A protein surface that mixes greasy side chains with charged ones poses an awkward problem: a binder must shield the first kind from water without stranding the second. The flagellar assembly factor FliW presented such a site, built from helices and loops, and the binder here was a nanobody. Everything said about binding comes from computed structures, with nothing measured.

Target sequence: MKKIKTKPYGEIEVSERQRIYFPEGIIGFEDVKYYYLLDSREGPFYWLQAESIPELAFLLVNPRLFMEDYELMVREEDIKSLNPESKDDIIDFAIVTVPEDPSRISANLMGPIIINRKTKVAKQVISLNEKYTVKHYILDEMKKRNANLVKSR

Starting nanobody: QVQLVESGGGLVQAGGSLRLSCAASGRTSSLIVMGWFRQAPGKERESVAAIILLLGITHYADSVKGRFTISRDNSKNTVYLQMNSLKPEDTAVYYCAASSDYDDFILGLELYWGQGTQVTVSS

The two are predicted to dock like this:
């Protein structure tokens, strides 16, 4: 157990099991390599908190929460570079932006985060899905999902 | 086909606190947002607080920021409004509301409504 300072929660205790290594960093922050993945108690989000920079944290979400047909389509070499033993070793997230107007909360589906859950090595990659952009409005996607549920009856 | 039932209203002295509850039943799986409106005598109904159910993201009217907190318990299909530091200006009938569309909720359009619960703040 170790204490770190975090953006959302102040100083907290974390375990080594929560530590994630980004050998190439995240776009815009390439020299920051170590993060902690923190659960949110009040919602579906995770915080990816930089180990040594309290002000640097990314909000993450599983896109399947708001997009039923979400498909992680990335280059085969991006998956292989994480050395998974099976496909189930890879988990993925989208980075979320929370603006001042909450109706405009968005997810970056073009630049997902992928993590090998066993080795705790991660990278930000580029989606091959041509429909995905850096700014998908989450409420718009949920509205589409609800419309499809009504039609499927 | 959504029913909303409020509880927790009453009479309280200025500076006091109350907690309102709203339980949703029926076809709740399509709901995106729930929240509270209020209407004082002789005034138009106004938005107070909203919460996006799956995301937990909240919005408040300027007049209640820092004093009121909206929360939800999705396992019970219930939202709560914790009202602290109450003022006589907060006296109103408080209505629970729900929608499958966030923009409709903010505009007060095509909402499911509860029956309302009276909150009275004495000076």
């Amino acid at each position: 157990m170790k204490k770190i300072k975090t953006k959302p929660y102040g100083e907290i205790e974390v375990s080594e099991r929560q530590r994630i290594y980004f050998p190439e960093g995240i776009i815009g922050f390439e020299d920051v390599k170590y993060y902690y993945l923190l659960d949110s108690r009040e919602g579906p989000f995770y915080w990816l908190q930089a180990e040594s920079i309290p002000e640097l944290a990314f909000l993450l979400v599983n896109p399947r929460l708001f997009m039923e047909d979400y498909e992680l389509m990335v280059r085969e070499e991006d998956i292989k570079s994480l050395n998974p033993e099976s496909k189930d070793d890879i988990i993925d997230f989208a980075i979320v932006t929370v603006p001042e107007d909450p109706s405009r909360i968005s997810a970056n589906l073009m630049g997902p985060i992928i993590i090998n859950r066993k080795t705790k090595v991660a990278k930000q990659v580029i989606s091959l899905n041509e429909k995905y952009t850096v700014k998908h409005y989450i409420l718009d996607e949920m509205k589409k999902r609800n419309a499809n549920l009504v039609k499927s009856r | 086909q959504v029913q909303l039932v409020e509880s927790g209203g009453g009479l309280v002295q200025a500076g006091g606190s109350l907690r309102l509850s709203c339980a949703a039943s029926g076809r709740t799986s399509s709901l995106i947002v729930m929240g509270w409106f209020r209407q004082a005598p002789g005034k138009e109904r106004e938005s107070v607080a909203a919460i996006i159910l799956l995301l937990g993201i909240t919005h408040y009217a300027d007049s209640v920021k820092g004093r009121f907190t909206i929360s939800r318990d999705n396992s019970k299909n219930t939202v709560y409004l914790q009202m602290n530091s109450l003022k006589p200006e907060d006296t109103a009938v408080y209505y629970c509301a729900a929608s499958s569309d966030y923009d409709d909720f903010i505009l007060g359009l095509e909402l499911y409504w509860g029956q309302g619960t009276q909150v009275t703040v004495s000076s």

Residues are numbered sequentially along each chain, without an antibody numbering scheme. All mutations were in the nanobody, each mutant was built on the current lead, and the starting design was the first lead.

## Mutant 1: Y102H

Y102, in CDR3, rested against the target's S103 and L139. Carrying Y102H, the binder was predicted to bind worse than the current lead, and the mutation was dropped. Histidine reached the same residues, but its smaller, more polar ring probably covered the leucine less well.

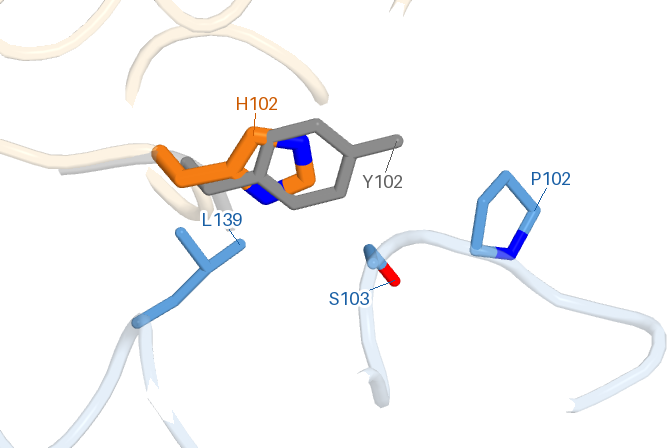
Y102H beside target P102, S103 and L139, with the old side chain gray, the new one orange and target residues blue. The close-ups each come from a single predicted structure, whose polar contacts are dashed; only those that persist from model to model count as bonds in the text.

## Mutant 2: L54E

L54, in CDR2, lay against the target's M142. The modelled interaction of the L54E mutant gained greatly in strength, making it the current lead. Glutamate kept the methionine contact and added a salt bridge to target R145. It likely suited this spot because its carbon stem could meet the methionine while its charged tip paired with the arginine.

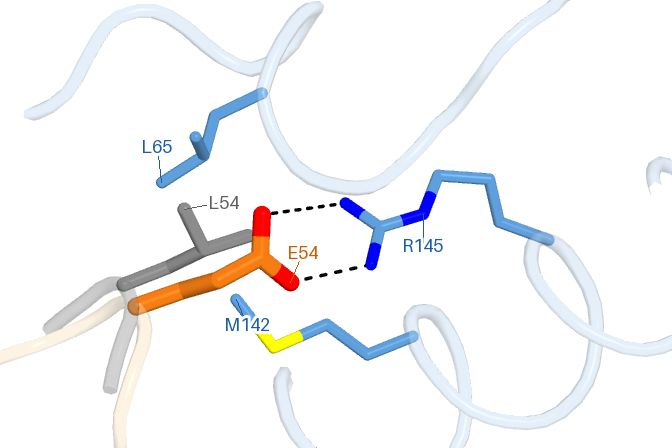
L54E with target L65, M142 and R145.

## Mutant 3: S30I

S30, in CDR1, only grazed target N146. With S30I in place, predicted binding was about the same, and the lead stood. Isoleucine brushed target N146 and V150, apparently burying too little surface to matter. Framework R72 regained a hydrogen bond to the backbone of target E42, seen in the starting design.

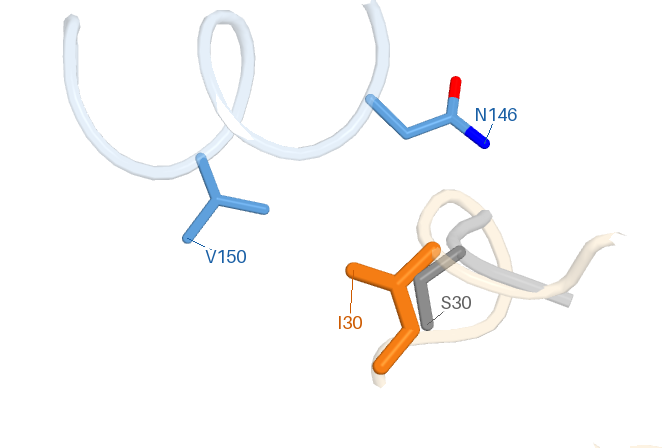
S30I with target N146 and V150.

## Mutant 4: L55K/G56A/I57T/Y102Q

In CDR2, L55 nestled among target F45, I105, I138 and M142, G56 skimmed E42, and I57 met F45 and I105. Y102 covered target P102, S103 and L139. Once these mutations were introduced, the nanobody became a far weaker binder in the prediction and was discarded. No reliable pose emerged. Replacing three hydrophobic contacts with charged or polar groups was a plausible cause, though their effects could not be separated.

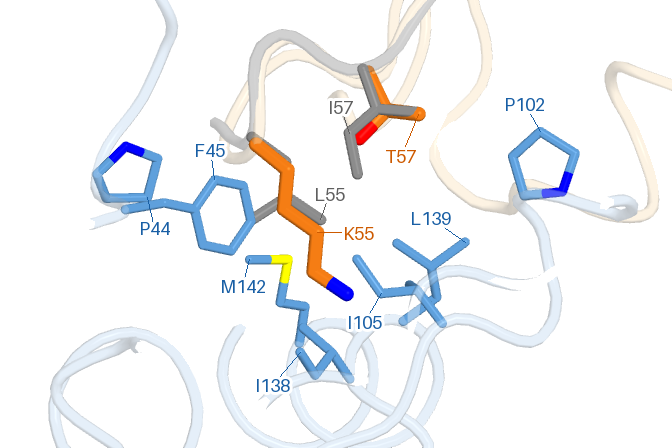
L55K and I57T laid onto the earlier pose, near target F45, I105, I138 and M142.

## Mutant 5: S29I/I52V

S29, in CDR1, lightly touched target N146, and I52, in CDR2, leaned on L139. Carrying S29I/I52V, the binder was expected to bind like the current lead, which was retained. I29 reached target L149 and V52 still met L139, but binder I57 lost contact with F45. Gain and loss may have cancelled.

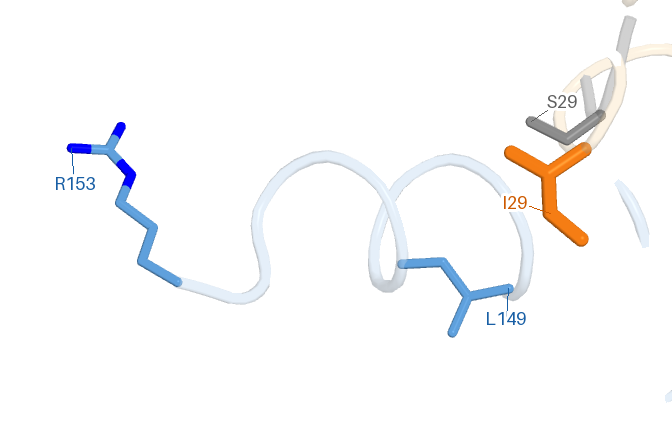
S29I with target L149 and R153.

## Mutant 6: I52L/L55A/I57A/D103P

I52 touched target L139, L55 and I57 shared the hydrophobic patch around F45, and the binder's D103, in CDR3, grazed target S103. The computed interaction of this mutant lost much of the lead's strength, so it was set aside. It could not be placed with confidence. The alanines may have left the patch unfilled, although the other two mutations could have contributed.

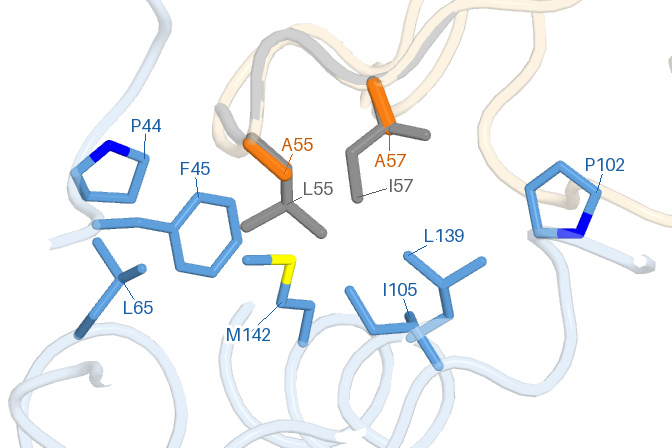
L55A and I57A laid onto the earlier pose, near target F45, I105 and M142.

## Mutant 7: L55R

L55 occupied the pocket lined by target F45, I105, I138 and M142. With L55R in place, predicted binding was far weaker, and the lead was unchanged. The model gave no trustworthy pose. Arginine is longer than leucine and costly to strip of water, so it probably fitted neither the shape nor the chemistry of this pocket.

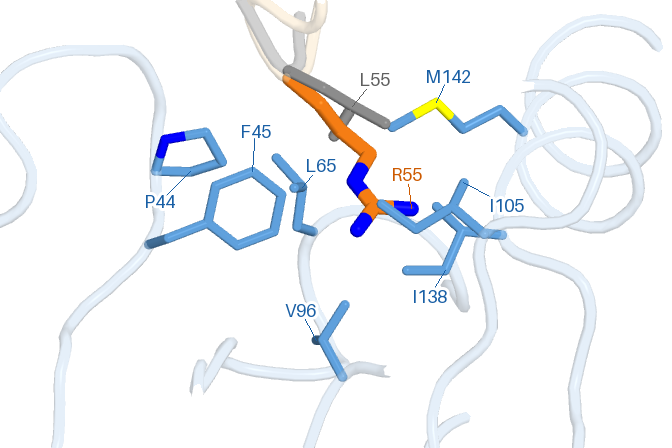
L55R laid onto the earlier pose, near target F45, I105, I138 and M142.

## Mutant 8: I32L/L55I/I57D/D103Y

I32, in CDR1, sat against target M142 and K143, L55 and I57 covered F45 and I105, and binder D103 skimmed target S103. Once all four were mutated, the nanobody became a much weaker predicted binder and was not kept. Its placement was uncertain. An aspartate facing hydrophobic residues was one suspect, but even the switch from leucine to isoleucine changes shape and could not be cleared.

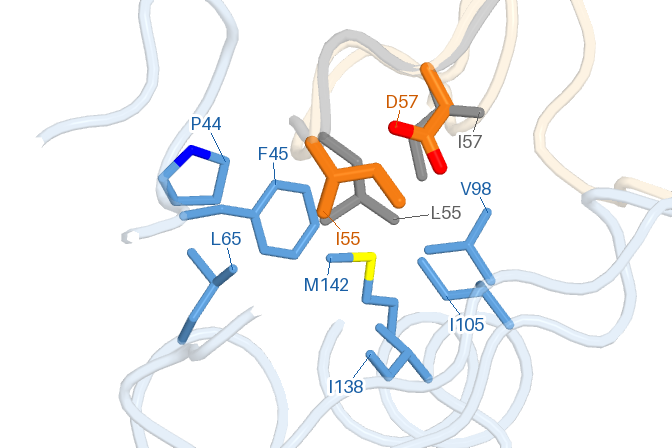
L55I and I57D laid onto the earlier pose, near target F45, I105 and I138.

## Mutant 9: L55Y

The lead's L55 contacted target F45, I105, I138 and M142. Carrying L55Y, the binder was predicted to bind far worse, and leucine stayed. No dependable pose was found. Like arginine, tyrosine is larger than leucine and has a polar tip, suggesting a pocket with little tolerance for such side chains.

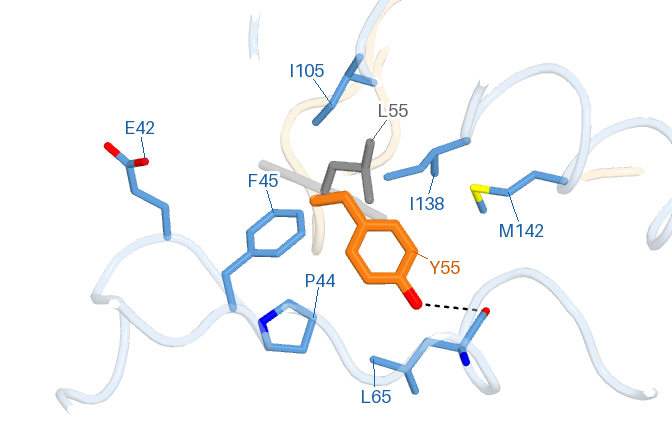
L55Y near target F45, I105, I138 and M142.

## Mutant 10: S29N/I52V/G56L/Y102L

S29 and G56 brushed target N146 and E42 respectively, while I52 and Y102 both met L139. The modelled interaction of this mutant lost strength, and the lead remained. N29 still only grazed N146, L102 kept tyrosine's partners, and L56 gained contact with target E42 and G43. However, V52 scarcely reached L139, L55 lost target I105, and binder D103 came near the like-charged target D101. Looser packing and repulsion may have outweighed the new contact.

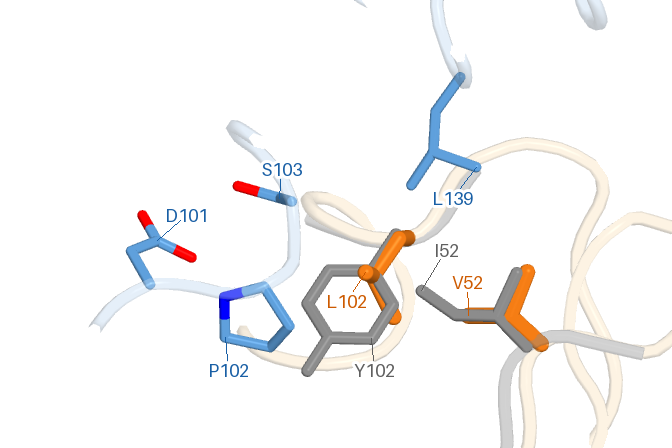
Y102L and I52V with target D101, P102, S103 and L139.

## Mutant 11: S29F/Y102W/I106M/L109E

S29 grazed target N146, and Y102 covered P102, S103 and L139. I106 and L109, in CDR3, had no lasting contact with FliW. With these mutations in place, predicted binding was stronger, and all four entered the current lead. F29 lay against target V150 and R153, W102 kept tyrosine's partners, and binder R72 again bonded to the E42 backbone. M106 and E109 stayed off the interface. The larger aromatics plausibly buried more surface, though neither was tested alone.

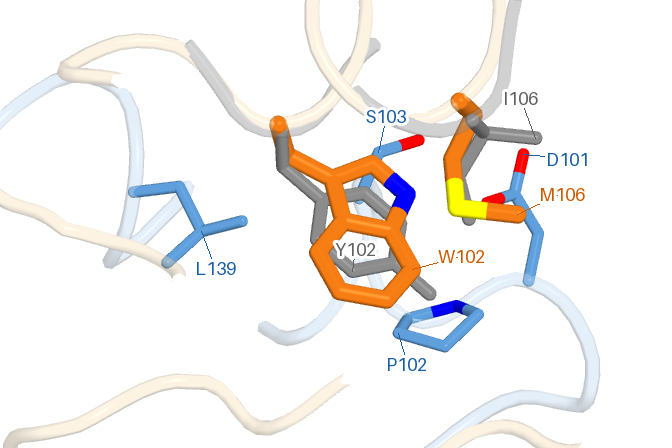
Y102W and I106M with target D101, P102, S103 and L139.

## Mutant 12: S30I/L53P

S30 skimmed target N146, while L53, in CDR2, made no consistent target contact. Once S30I/L53P was introduced, the nanobody became a tighter predicted binder and took over as lead. I30 brushed target N146 and V150, P53 stayed clear, and the backbone of binder F29 gained a hydrogen bond to N146. Proline may have steadied CDR2. However, S30I had been neutral only in an earlier lead, so the credit could not go to proline alone.

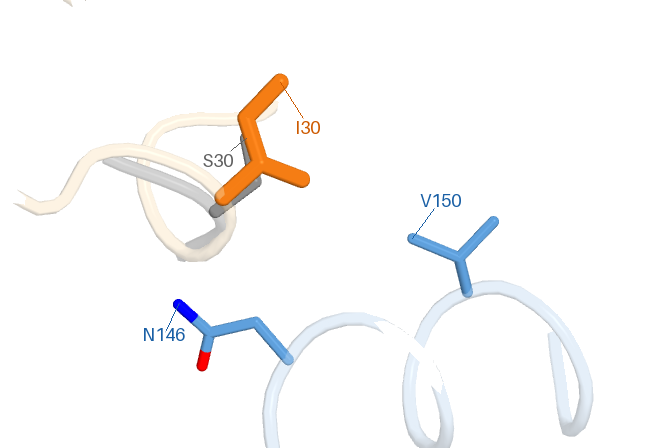
S30I with target N146 and V150.

## Mutant 13: F29W/I52M/L55Y/G56A

F29 bonded to target N146 through its backbone and lay along L149, V150 and R153. I52 met target L139, L55 filled its pocket, and G56 grazed E42. Carrying these mutations, the binder was expected to bind far worse and was abandoned. No convincing pose was obtained. L55Y alone had done the same to an earlier lead, so it may have been sufficient here.

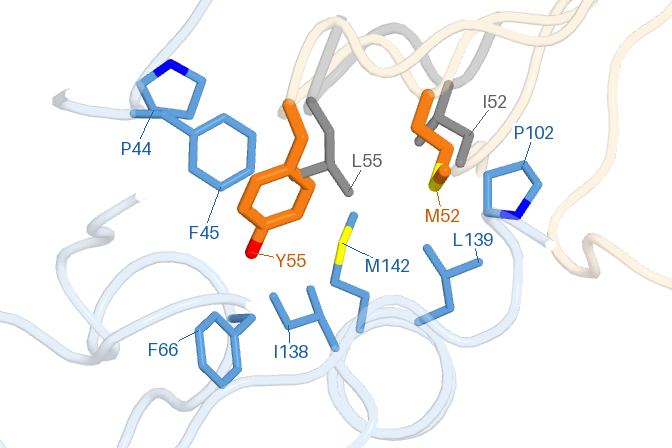
L55Y and I52M near target F45, I138, L139 and M142.

## Mutant 14: T58A/L107R

Neither T58 in CDR2 nor L107 in CDR3 touched FliW persistently. The computed interaction of T58A/L107R kept the strength of the current lead without displacing it. Both new residues remained off the interface, which probably explained the tolerance. Binder E54 picked up target L65, while I57 lost target P102.

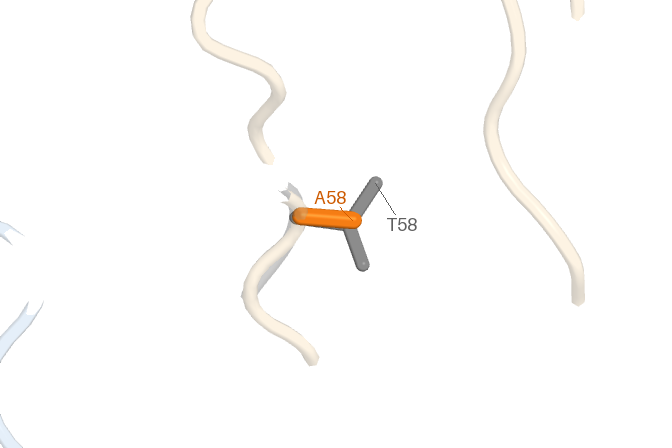
T58A, with no target residue close enough to be drawn.

## Mutant 15: S100D

S100, in CDR3, lightly touched target K143. With S100D in place, predicted binding was about the same, and serine was retained. Aspartate only grazed the lysine and formed no salt bridge, while binder F29 lost target R153. A nearby opposite charge was apparently not enough without suitable geometry.

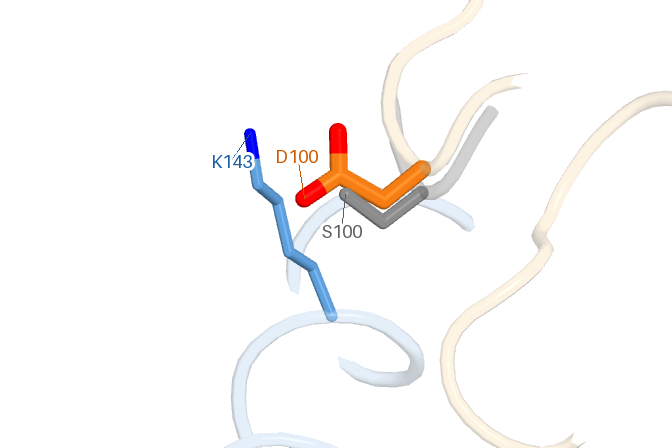
S100D with target K143.

## Mutant 16: I30M/I32P/I57V/S100P

I30 brushed target N146 and V150, I32 pressed against M142 and K143, I57 covered F45, P102 and I105, and S100 skimmed K143. Once these mutations were introduced, the nanobody became a far weaker predicted binder, and the lead held. M30 settled against target V150, but P32 only grazed M142 and N146, V57 scarcely reached its former partners, and P100 lost contact. Thinner packing was a likely cause, and the prolines may also have distorted their loops.

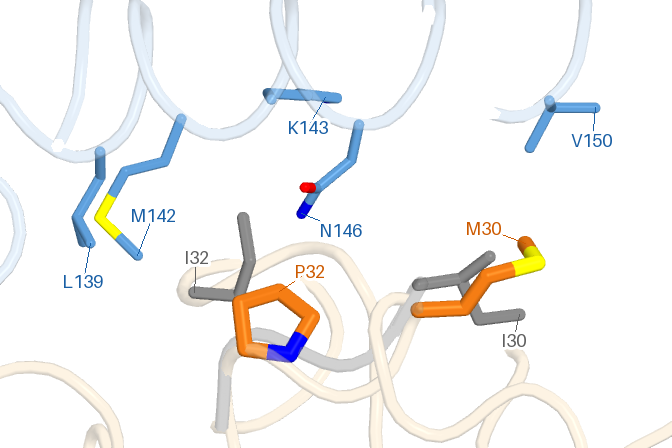
I32P and I30M with target L139, M142, K143, N146 and V150.

## What the predictions favored

The best design was mutant 12, which carried S29F/S30I/L53P/L54E/Y102W/I106M/L109E. It was predicted to bind far better than the starting nanobody, with a confidently modelled interface.

Final nanobody: QVQLVESGGGLVQAGGSLRLSCAASGRTFILIVMGWFRQAPGKERESVAAIIPELGITHYADSVKGRFTISRDNSKNTVYLQMNSLKPEDTAVYYCAASSDWDDFMLGEELYWGQGTQVTVSS

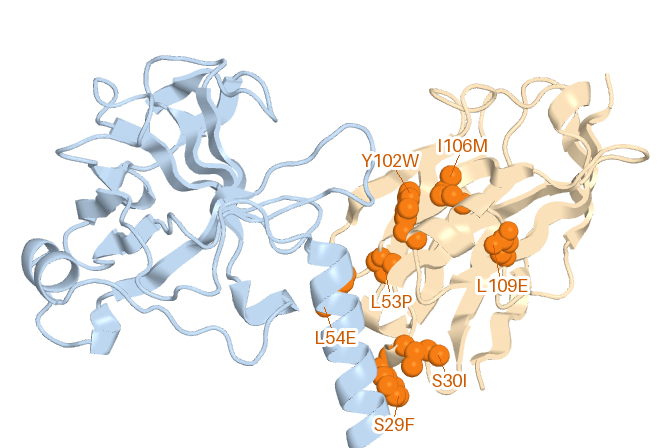
The final complex, with the target pale blue, the binder pale orange and side chains that differ from the start as orange spheres.

The predictions favored a closely fitted hydrophobic center. Binder L55 filled the pocket of target F45, I105, I138 and M142, supported by isoleucines at 57 over F45, at 52 on L139, and at 32 on M142 and K143. Large aromatics appeared to suit the flanks, with binder F29 along target L149, V150 and R153, and W102 over target P102, S103 and L139.

Charge was favored where it found a partner. Glutamate at binder position 54, paired with target R145, gave the clearest gain from a single mutation. Binder D101 paired with target K143, and hydrogen bonds joined R72 to the target's E42 backbone and the F29 backbone to target N146.

The predictions argued against bulky or charged replacements for L55 and against histidine at binder position 102. Less certainly, because the mutations came in groups, they also disfavored smaller or polar residues at 57 and proline at 32.